# Substitutions in a minibinder against a GAF domain-containing protein

The target was a GAF domain-containing protein from Planctomycetota.

Target sequence: MNPPAPPRYNGAMIERIAAVLRQKKAVQTLIPDLTTELVKIVAADWIRYDLEDQGRLWSRSVKPGAEPQRPGLGEVPRIGSRESEYAKEIEGGFEACLLLGIGETSGRLLLRRRSSAFTEDEMKQLRAVADVLSIGLRARPFEPPPKPRGPFDEEPGAMI

Starting binder sequence: MLRRRKVTMLPIMSDGYLFAAFVVGDRIYAAEVTPETYRRAYRAFRAGSAAEIKRLLPMKPVEGDPEYLKEVGKENEAEVEE

Predicted structure:
């Protein structure tokens, strides 16, 4: 009897994330497709991508299968903290946090769900996803959303 | 009597909305802004006028890590007078 190897199946699913990352598109454009593939590997009700690039913080939240909603700016993300990779219980559910190392761009991946705690196996899979994201996003220009005019065009001293 | 304080200013883009964030000591303040309002606030910030910044922006306290934000925004630090 040769039972299938379930952990190896998730490796093939991580390759689907790599395939999305091979597209020549900006990070912001890839996020819906990345999220679609990620939730097939580890279930989540809500996912947030936090990025920092050249003094700018960028955040995008996705509820898989739902229309985007506008959260207020309640908390500024703290990216790059050594203590920020975790899986824990929170009010109303469970949360997992993984760090992304995208060259000089720092990032994190945050997942929440109500159903159950993130298991050790799920966290191993999320680590592999985070590694693939870190590699695949490294060579991309970080393009902000439809940008405001002004402050992003100025250099130190430009107002002189 | 003049009071001068070091302030760090940085933009935060969250779910397609722009915020102006300011770090003063161990506190963080932010307001949602249009690009035009951000630009005016940045000029007031560079000119060192807390009064003009406060006139332009209805800022609210925000949770976060002020030392992290100072490092992220280290190229945008100025002394501001009240």
């Amino acid at each position: 009897m040769n039972p299938p190897a379930p952990p190896r199946y998730n490796g093939a699913m991580i390759e689907r994330i790599a395939a999305v990352l091979r597209q020549k598109k900006a990070v912001q454009t890839l996020i819906p497709d990345l999220t679609t593939e990620l939730v097939k590997i580890v279930a989540a009700d809500w996912i947030r991508y936090d990025l920092e690039d050249q003094g700018r913080l960028w955040s995008r939240s996705v509820k898989p299968g739902a229309e985007p909603q506008r959260p207020g700016l309640g908390e500024v993300p703290r990216i790059g903290s050594r203590e920020s990779e975790y899986a824990k219980e929170i009010e109303g559910g469970f949360e997992a946090c993984l760090l992304l190392g995208i060259g000089e761009t720092s990032g994190r991946l945050l997942l929440r769900r109500r159903s159950s705690a993130f298991t050790e196996d799920e966290m191993k899979q999320l680590r592999a996803v985070a590694d693939v994201l870190s590699i695949g996003l490294r060579a991309r220009p970080f393009e902000p959303p439809p940008k405001p005019r002004g402050p992003f065009d100025e250099e130190p001293g430009a107002m002189i | 009597m003049l009071r001068r304080r070091k302030v760090t200013m940085l933009p935060i883009m969250s779910d397609g909305y722009l915020f102006a964030a300011f770090v003063v000591g161990d506190r963080i303040y932010a307001a949602e802004v249009t690009p035009e309002t951000y630009r005016r606030a940045y000029r007031a910030f560079r000119a060192g006028s807390a009064a003009e910044i406060k006139r332009l922006l209805p800022m609210k306290p925000v949770e976060g890590d002020p030392e992290y934000l100072k490092e992220v925004g280290k190229e945008n630090e100025a002394e501001v007078e009240e």

All structures and binding outcomes described here were predicted by computation, and none was measured in an experiment.

## P11A and M13R

The first variant, with P11A and M13R in the binder's first strand, was predicted to bind far worse than the starting design. Both original residues had formed backbone hydrogen bonds with target L57, and binder M13 also with target S59. Binder P11 had rested against target F152, and binder M13 against target P145. The variant could not be placed reliably on the target, and neither substitution could be blamed alone.

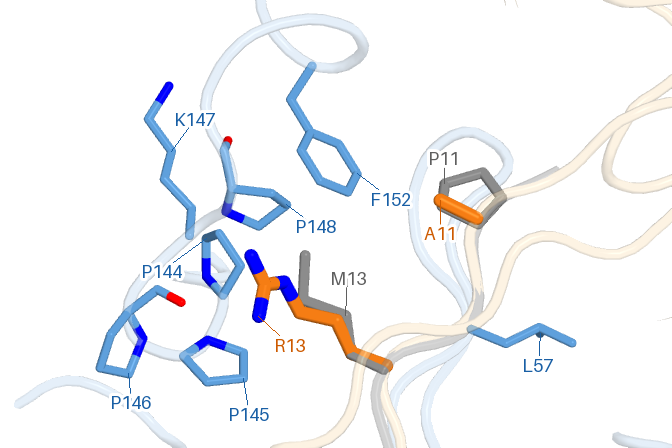
P11A and M13R overlaid on the earlier pose near target L57, P145 and F152, with old side chains gray, new ones orange and target residues blue. Here and below, any dashes link polar atoms that lie close in one sampled model; the text counts only contacts that most of the models share.

## D15E

With D15E, in the loop after the first strand, predicted affinity increased. The aspartate had hydrogen-bonded to target S59 and S61 and touched target P71. Glutamate preserved these interactions and added packing against target R60 and S61. Its extra methylene probably let it cover more surface while retaining a negative charge beside the arginine. This variant became the incumbent, the best design so far and the basis for further substitutions.

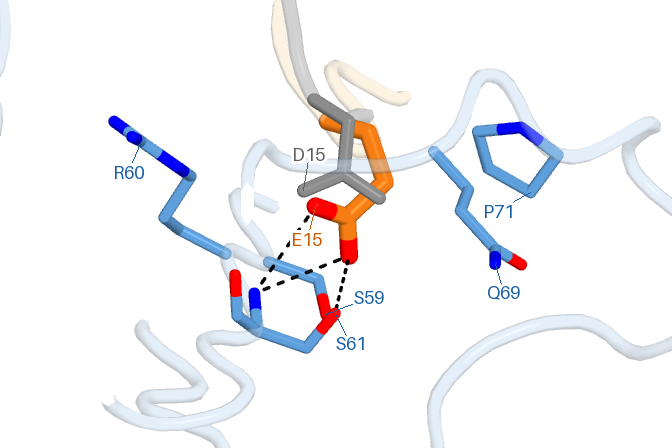
D15E beside target S59, R60, S61 and P71.

## S14N and E15K

Combining S14N in the first strand with E15K gave a much poorer predicted binder. Binder S14 had only grazed target S59 and L73, whereas binder E15 had engaged target S59, R60, S61 and P71. No dependable complex emerged. A lysine near target R60 could have been repelled, although the asparagine's contribution remained unknown.

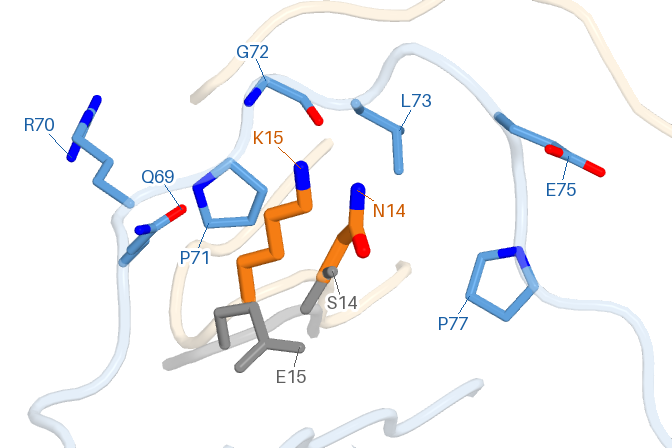
S14N and E15K overlaid on the earlier pose near target R70, P71, L73 and E75.

## I28K and R43I

Predicted affinity fell sharply with I28K in the third strand and R43I in the first helix. Binder I28 had made slight contact with target V76, and binder R43 had formed a salt bridge with target E155. Isoleucine could not form that bridge, and a lysine replacing a hydrophobic strand residue may have disturbed the binder's fold. The variant's placement was too uncertain to establish a cause.

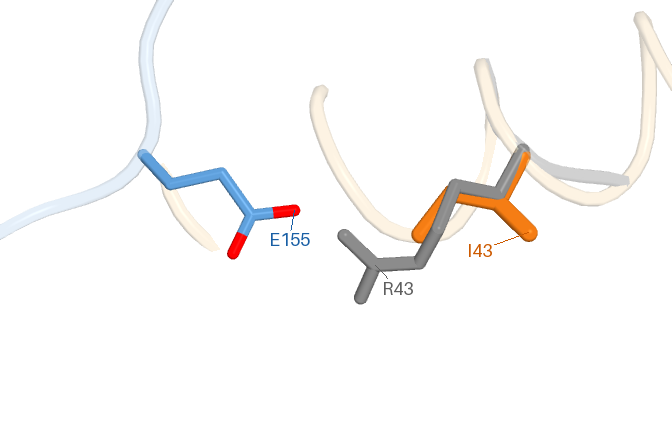
R43I overlaid on the earlier pose beside target E155.

## M13E and R43E

The variant carrying M13E and R43E was predicted to bind better. Like the methionine, binder E13 made backbone hydrogen bonds with target L57 and S59 and lay against target W58, but it added salt bridges to target R56 and R60. Binder E43 gave up the bridge to target E155 and found no lasting partner, and the pose shifted. Matching an acid to the target's arginine-bearing strand plausibly explained the gain, although neither substitution was tested alone. Both joined D15E in the incumbent.

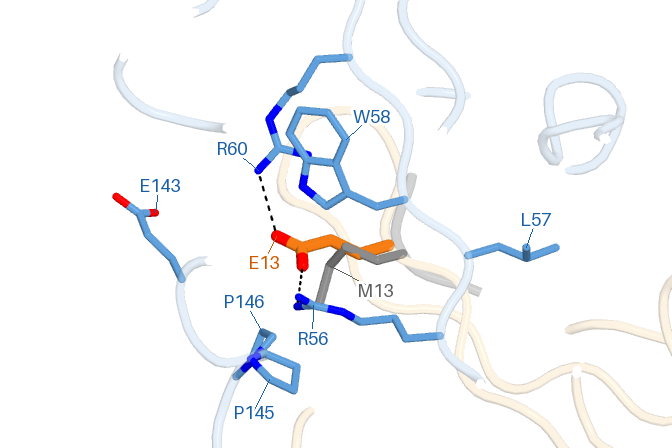
M13E among target R56, L57, W58 and R60.

## F22V and V72I

Together, F22V in the second strand and V72I in the third helix produced a large increase in predicted affinity. Binder position 22 had no persistent target contact before or after, and binder I72 met the same target residues as the valine: E52, G55 and L57. The contacts changed elsewhere as the binder moved. Binder I12 reached target I79, binder Y68 left it, and binder S14 gained packing and a hydrogen bond with target E75.

Resizing the two hydrophobic side chains may have seated the binder more favorably, but their own contacts did not explain the gain. Both substitutions were carried forward.

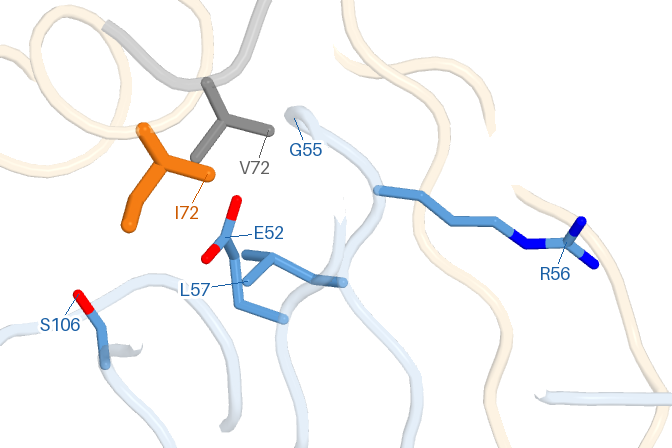
V72I against target E52, G55 and L57.

## I12T and L69K

The pairing of I12T in the first strand with L69K in the third helix was expected to hurt binding severely. Binder I12 had occupied a hydrophobic patch formed by target L57, V76 and I79, while binder L69 had covered target G80. The variant had no convincing binding arrangement. A smaller, polar threonine and a charged lysine probably suited these surfaces poorly, though their effects could not be separated.

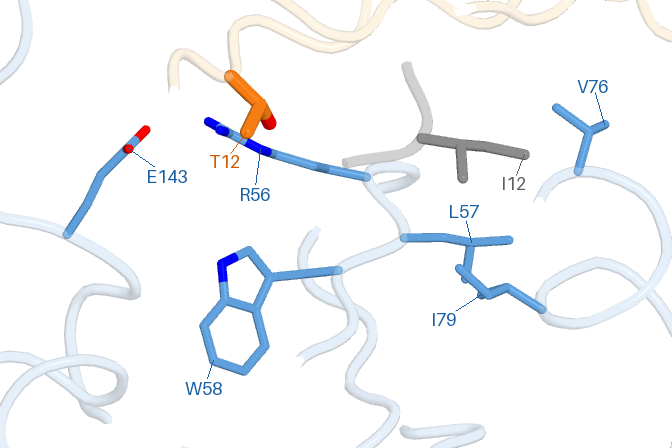
I12T overlaid on the earlier pose near target L57, V76 and I79.

## E13M and R39Y

A far poorer predicted binder resulted from E13M together with R39Y in the first helix. Binder E13 had formed a salt bridge with target R60, whereas binder R39 had lacked a regular partner. The new contacts could not be assigned with confidence. Removing the acid may have mattered, but earlier designs had accommodated methionine here, so the tyrosine or the intervening substitutions may also have contributed.

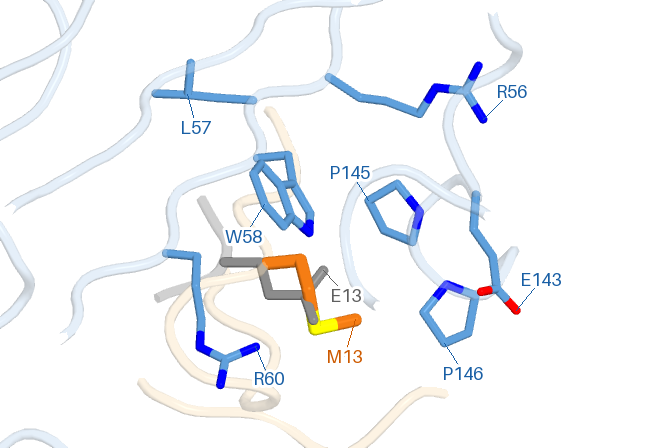
E13M with target R56, W58, R60 and E143.

## A31W and E43K

Introducing A31W in the third strand along with E43K greatly decreased predicted affinity. Binder A31 had just brushed target L73, and the tryptophan kept no consistent target contact. Neither glutamate nor lysine at binder position 43 engaged the target. The pose changed, and binder S14 lost its interactions with target P71 and E75. The bulky tryptophan may have altered the binder's seating, although it was not tested alone.

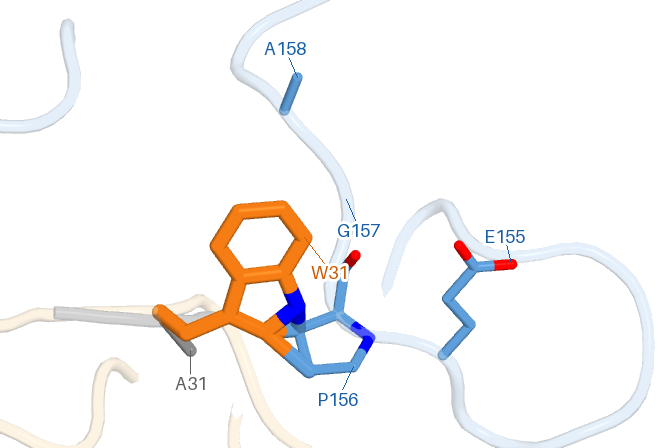
A31W near target E155, P156, G157 and A158, with the old binder overlaid on the new pose.

## A21L and E32I

With A21L in the second strand and E32I in the third, the binder was predicted to bind much worse. Binder A21 had lightly touched target V76, and binder E32 had formed a salt bridge with target R70. No trustworthy pose was found. Loss of the charge pair, crowding by the larger leucine, or both could have been responsible.

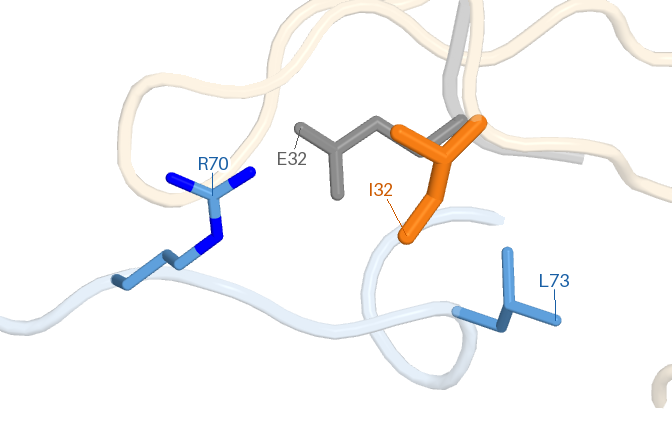
E32I overlaid on the earlier pose near target R70 and L73.

## G64F

The single substitution G64F, in the loop before the third helix, lowered predicted affinity steeply. Glycine had scarcely contacted target P77 and S81, while phenylalanine lay against target V76 and R78. In the shifted complex, binder Y68 gained contact with target I79, but binder I12 lost it and binder S14 parted from target E75. The added packing apparently did not compensate for the displacement, suggesting that the loop benefited from glycine's small size or flexibility.

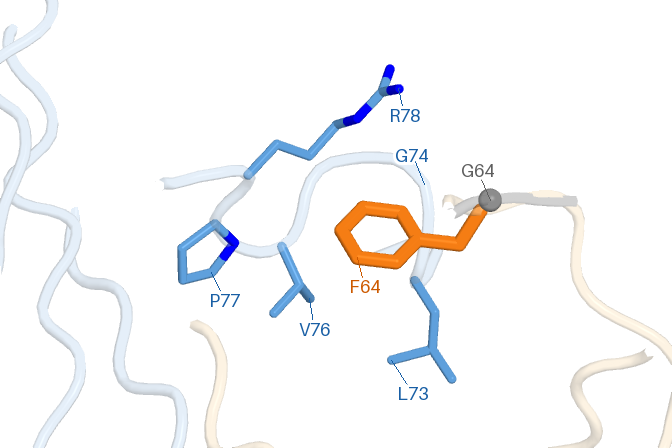
G64F near target V76, P77 and R78, with the old binder overlaid on the new pose.

## P11D and Y17R

P11D in the first strand and Y17R in the second were together expected to hurt binding greatly. Binder D11 kept proline's contact with target R56 and added a salt bridge, but lost the backbone hydrogen bond to target L57. Binder Y17 had hydrogen-bonded to target R70 and lain against target R70 and P71; arginine made only a hydrogen bond to the latter's backbone. The pose moved, separating binder S14 from target P71 and E75. Weaker strand pairing and a positive charge near target R70 may have outweighed the new bridge.

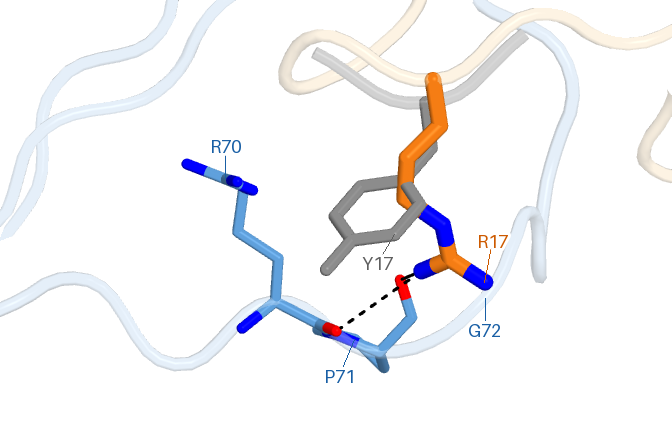
Y17R beside target R70, P71 and G72.

## L69A

L69A, in the third helix, made a much poorer predicted binder. Leucine had rested on target G80, whereas alanine only skimmed target I79. As the binder shifted, its S14 lost target E75 and its F19 lost target G72. Because glycine leaves its backbone exposed, a large nonpolar side chain may have been needed to fill the space over target G80 and support the helix.

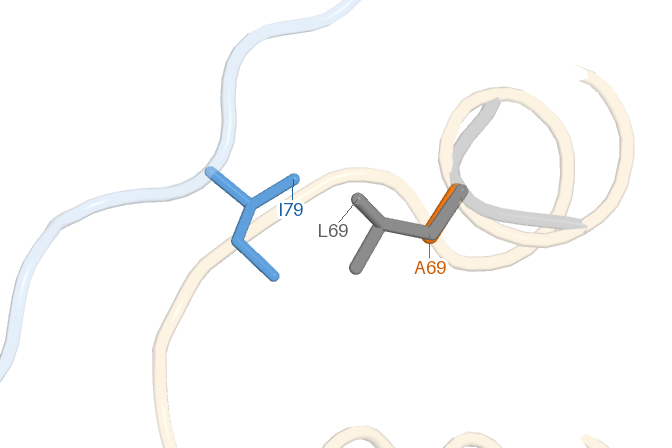
L69A near target I79, with the old binder overlaid on the new pose.

## F19Y

Predicted affinity decreased sharply with F19Y in the second strand. Phenylalanine had contacted target P71, G72, L73 and V76, but tyrosine retained only target L73. In the altered pose, binder Y68 replaced binder I12 against target I79, and binder S14 lost its contact with target P71 and its hydrogen bond to target E75. This largely nonpolar site probably could not accommodate the added hydroxyl, which needs both room and a hydrogen-bonding partner.

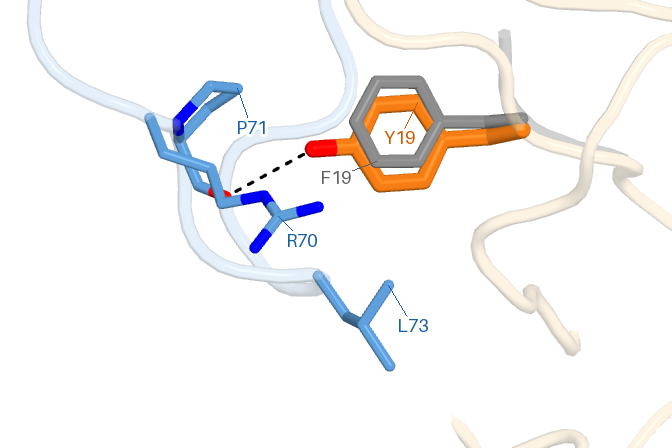
F19Y near target R70, P71 and L73, with the old binder overlaid on the new pose.

## E15I

The E15I variant was predicted to bind far worse. Isoleucine touched target R60, P68 and Q69 but lacked glutamate's hydrogen bonds to target S59 and S61. Binder E13 also lost its bridge to target R60, and binder S14 its hold on target E75, although binder D65 gained a hydrogen bond to target S81. A branched, nonpolar side chain seemed unable to sustain the polar network at the strand's end.

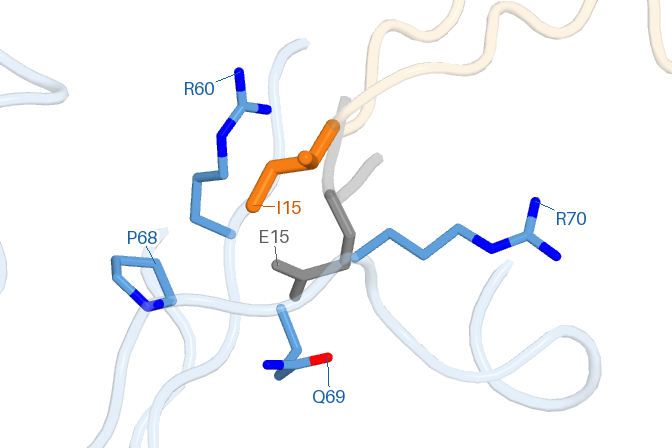
E15I near target R60, P68 and Q69, with the old binder overlaid on the new pose.

## E32D and K60L

E32D in the third strand and K60L in a loop left predicted affinity essentially unchanged. Aspartate preserved the salt bridge to target R70, and leucine lay against target L73 as lysine had. The shorter acid apparently still reached its partner, while leucine could stand in for lysine's hydrocarbon stem. The incumbent was retained.

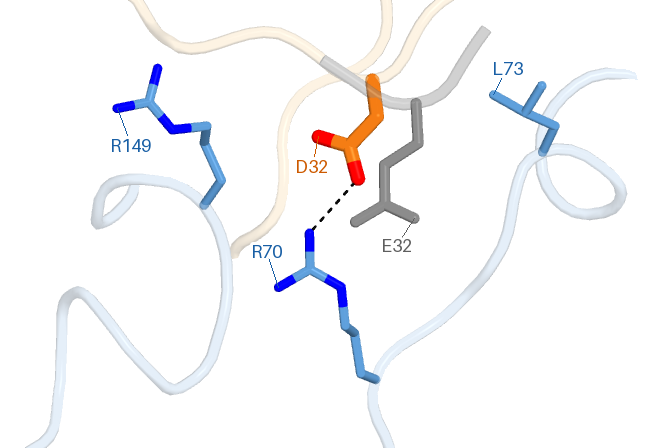
E32D with target R70, L73 and R149.

## A31W and V62L

Pairing A31W with the loop substitution V62L caused a large drop in predicted affinity. Binder position 31 exchanged a marginal contact with target L73 for packing against target F152, and binder position 62 moved from target P77 to V76. In the new pose, binder S14 lost target E75 and binder F19 lost target G72. Both variants containing A31W had fared badly, casting suspicion on the tryptophan, but each carried a second substitution.

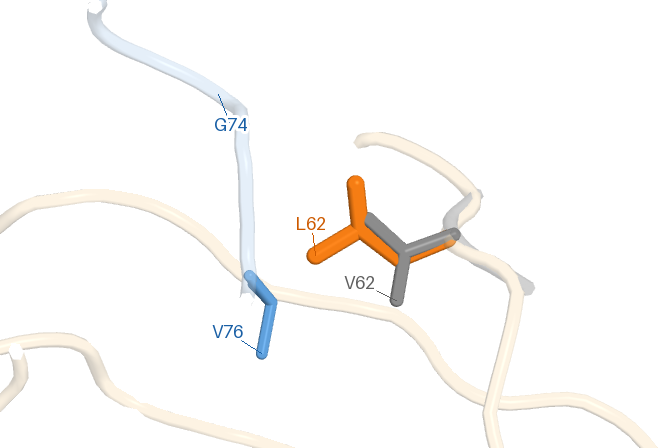
V62L near target G74 and V76, with the old binder overlaid on the new pose.

## The design with M13E, D15E, F22V, R43E and V72I

The best design overall was the incumbent established by F22V and V72I. It was predicted to bind far better than the starting design, and its interface was modelled with confidence.

Final binder sequence: MLRRRKVTMLPIESEGYLFAAVVVGDRIYAAEVTPETYRRAYEAFRAGSAAEIKRLLPMKPVEGDPEYLKEIGKENEAEVEE

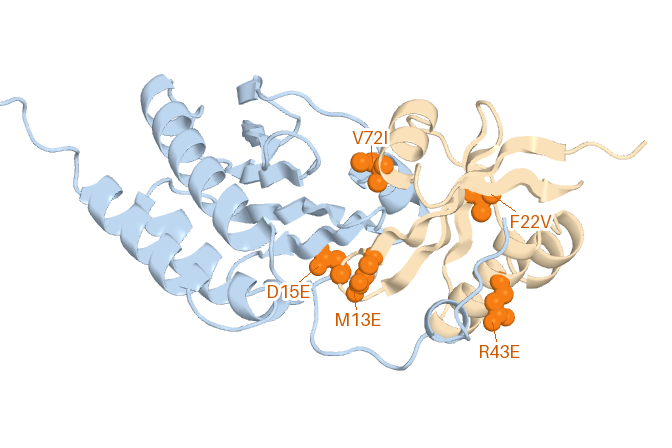
The whole final complex, with the target pale blue, the binder pale orange and side chains that differ from the start as orange spheres.

The predictions favored a binder whose positions 11, 13 and 15 paired through their backbones with target L57 and S59. Glutamates suited binder positions 13 and 15, near target R60, even though the former also lay close to target E143. Target R70 was met by binder Y17 and by an acid at binder position 32, where either length appeared acceptable.

Nonpolar side chains were favored alongside this polar network: binder I12 against target L57, V76 and I79, binder F19 against target P71, G72, L73 and V76, binder L69 over target G80, and binder I72 beside target L57. The hydrogen bond from binder S14 to target E75 marked the preferred pose, appearing with the large predicted gain and vanishing in many poorer variants.

The predictions argued against a hydroxyl on binder F19, a shortened side chain at binder position 69, isoleucine at 15 and a bulky ring at 64. Less certainly, because the substitutions came in pairs, they disfavored replacing binder P11, placing tryptophan at 31, or putting positive charges at 13, 15 or 17. Overall, they favored preserving the strand pairing and hydrophobic fit over adding a contact that displaced them.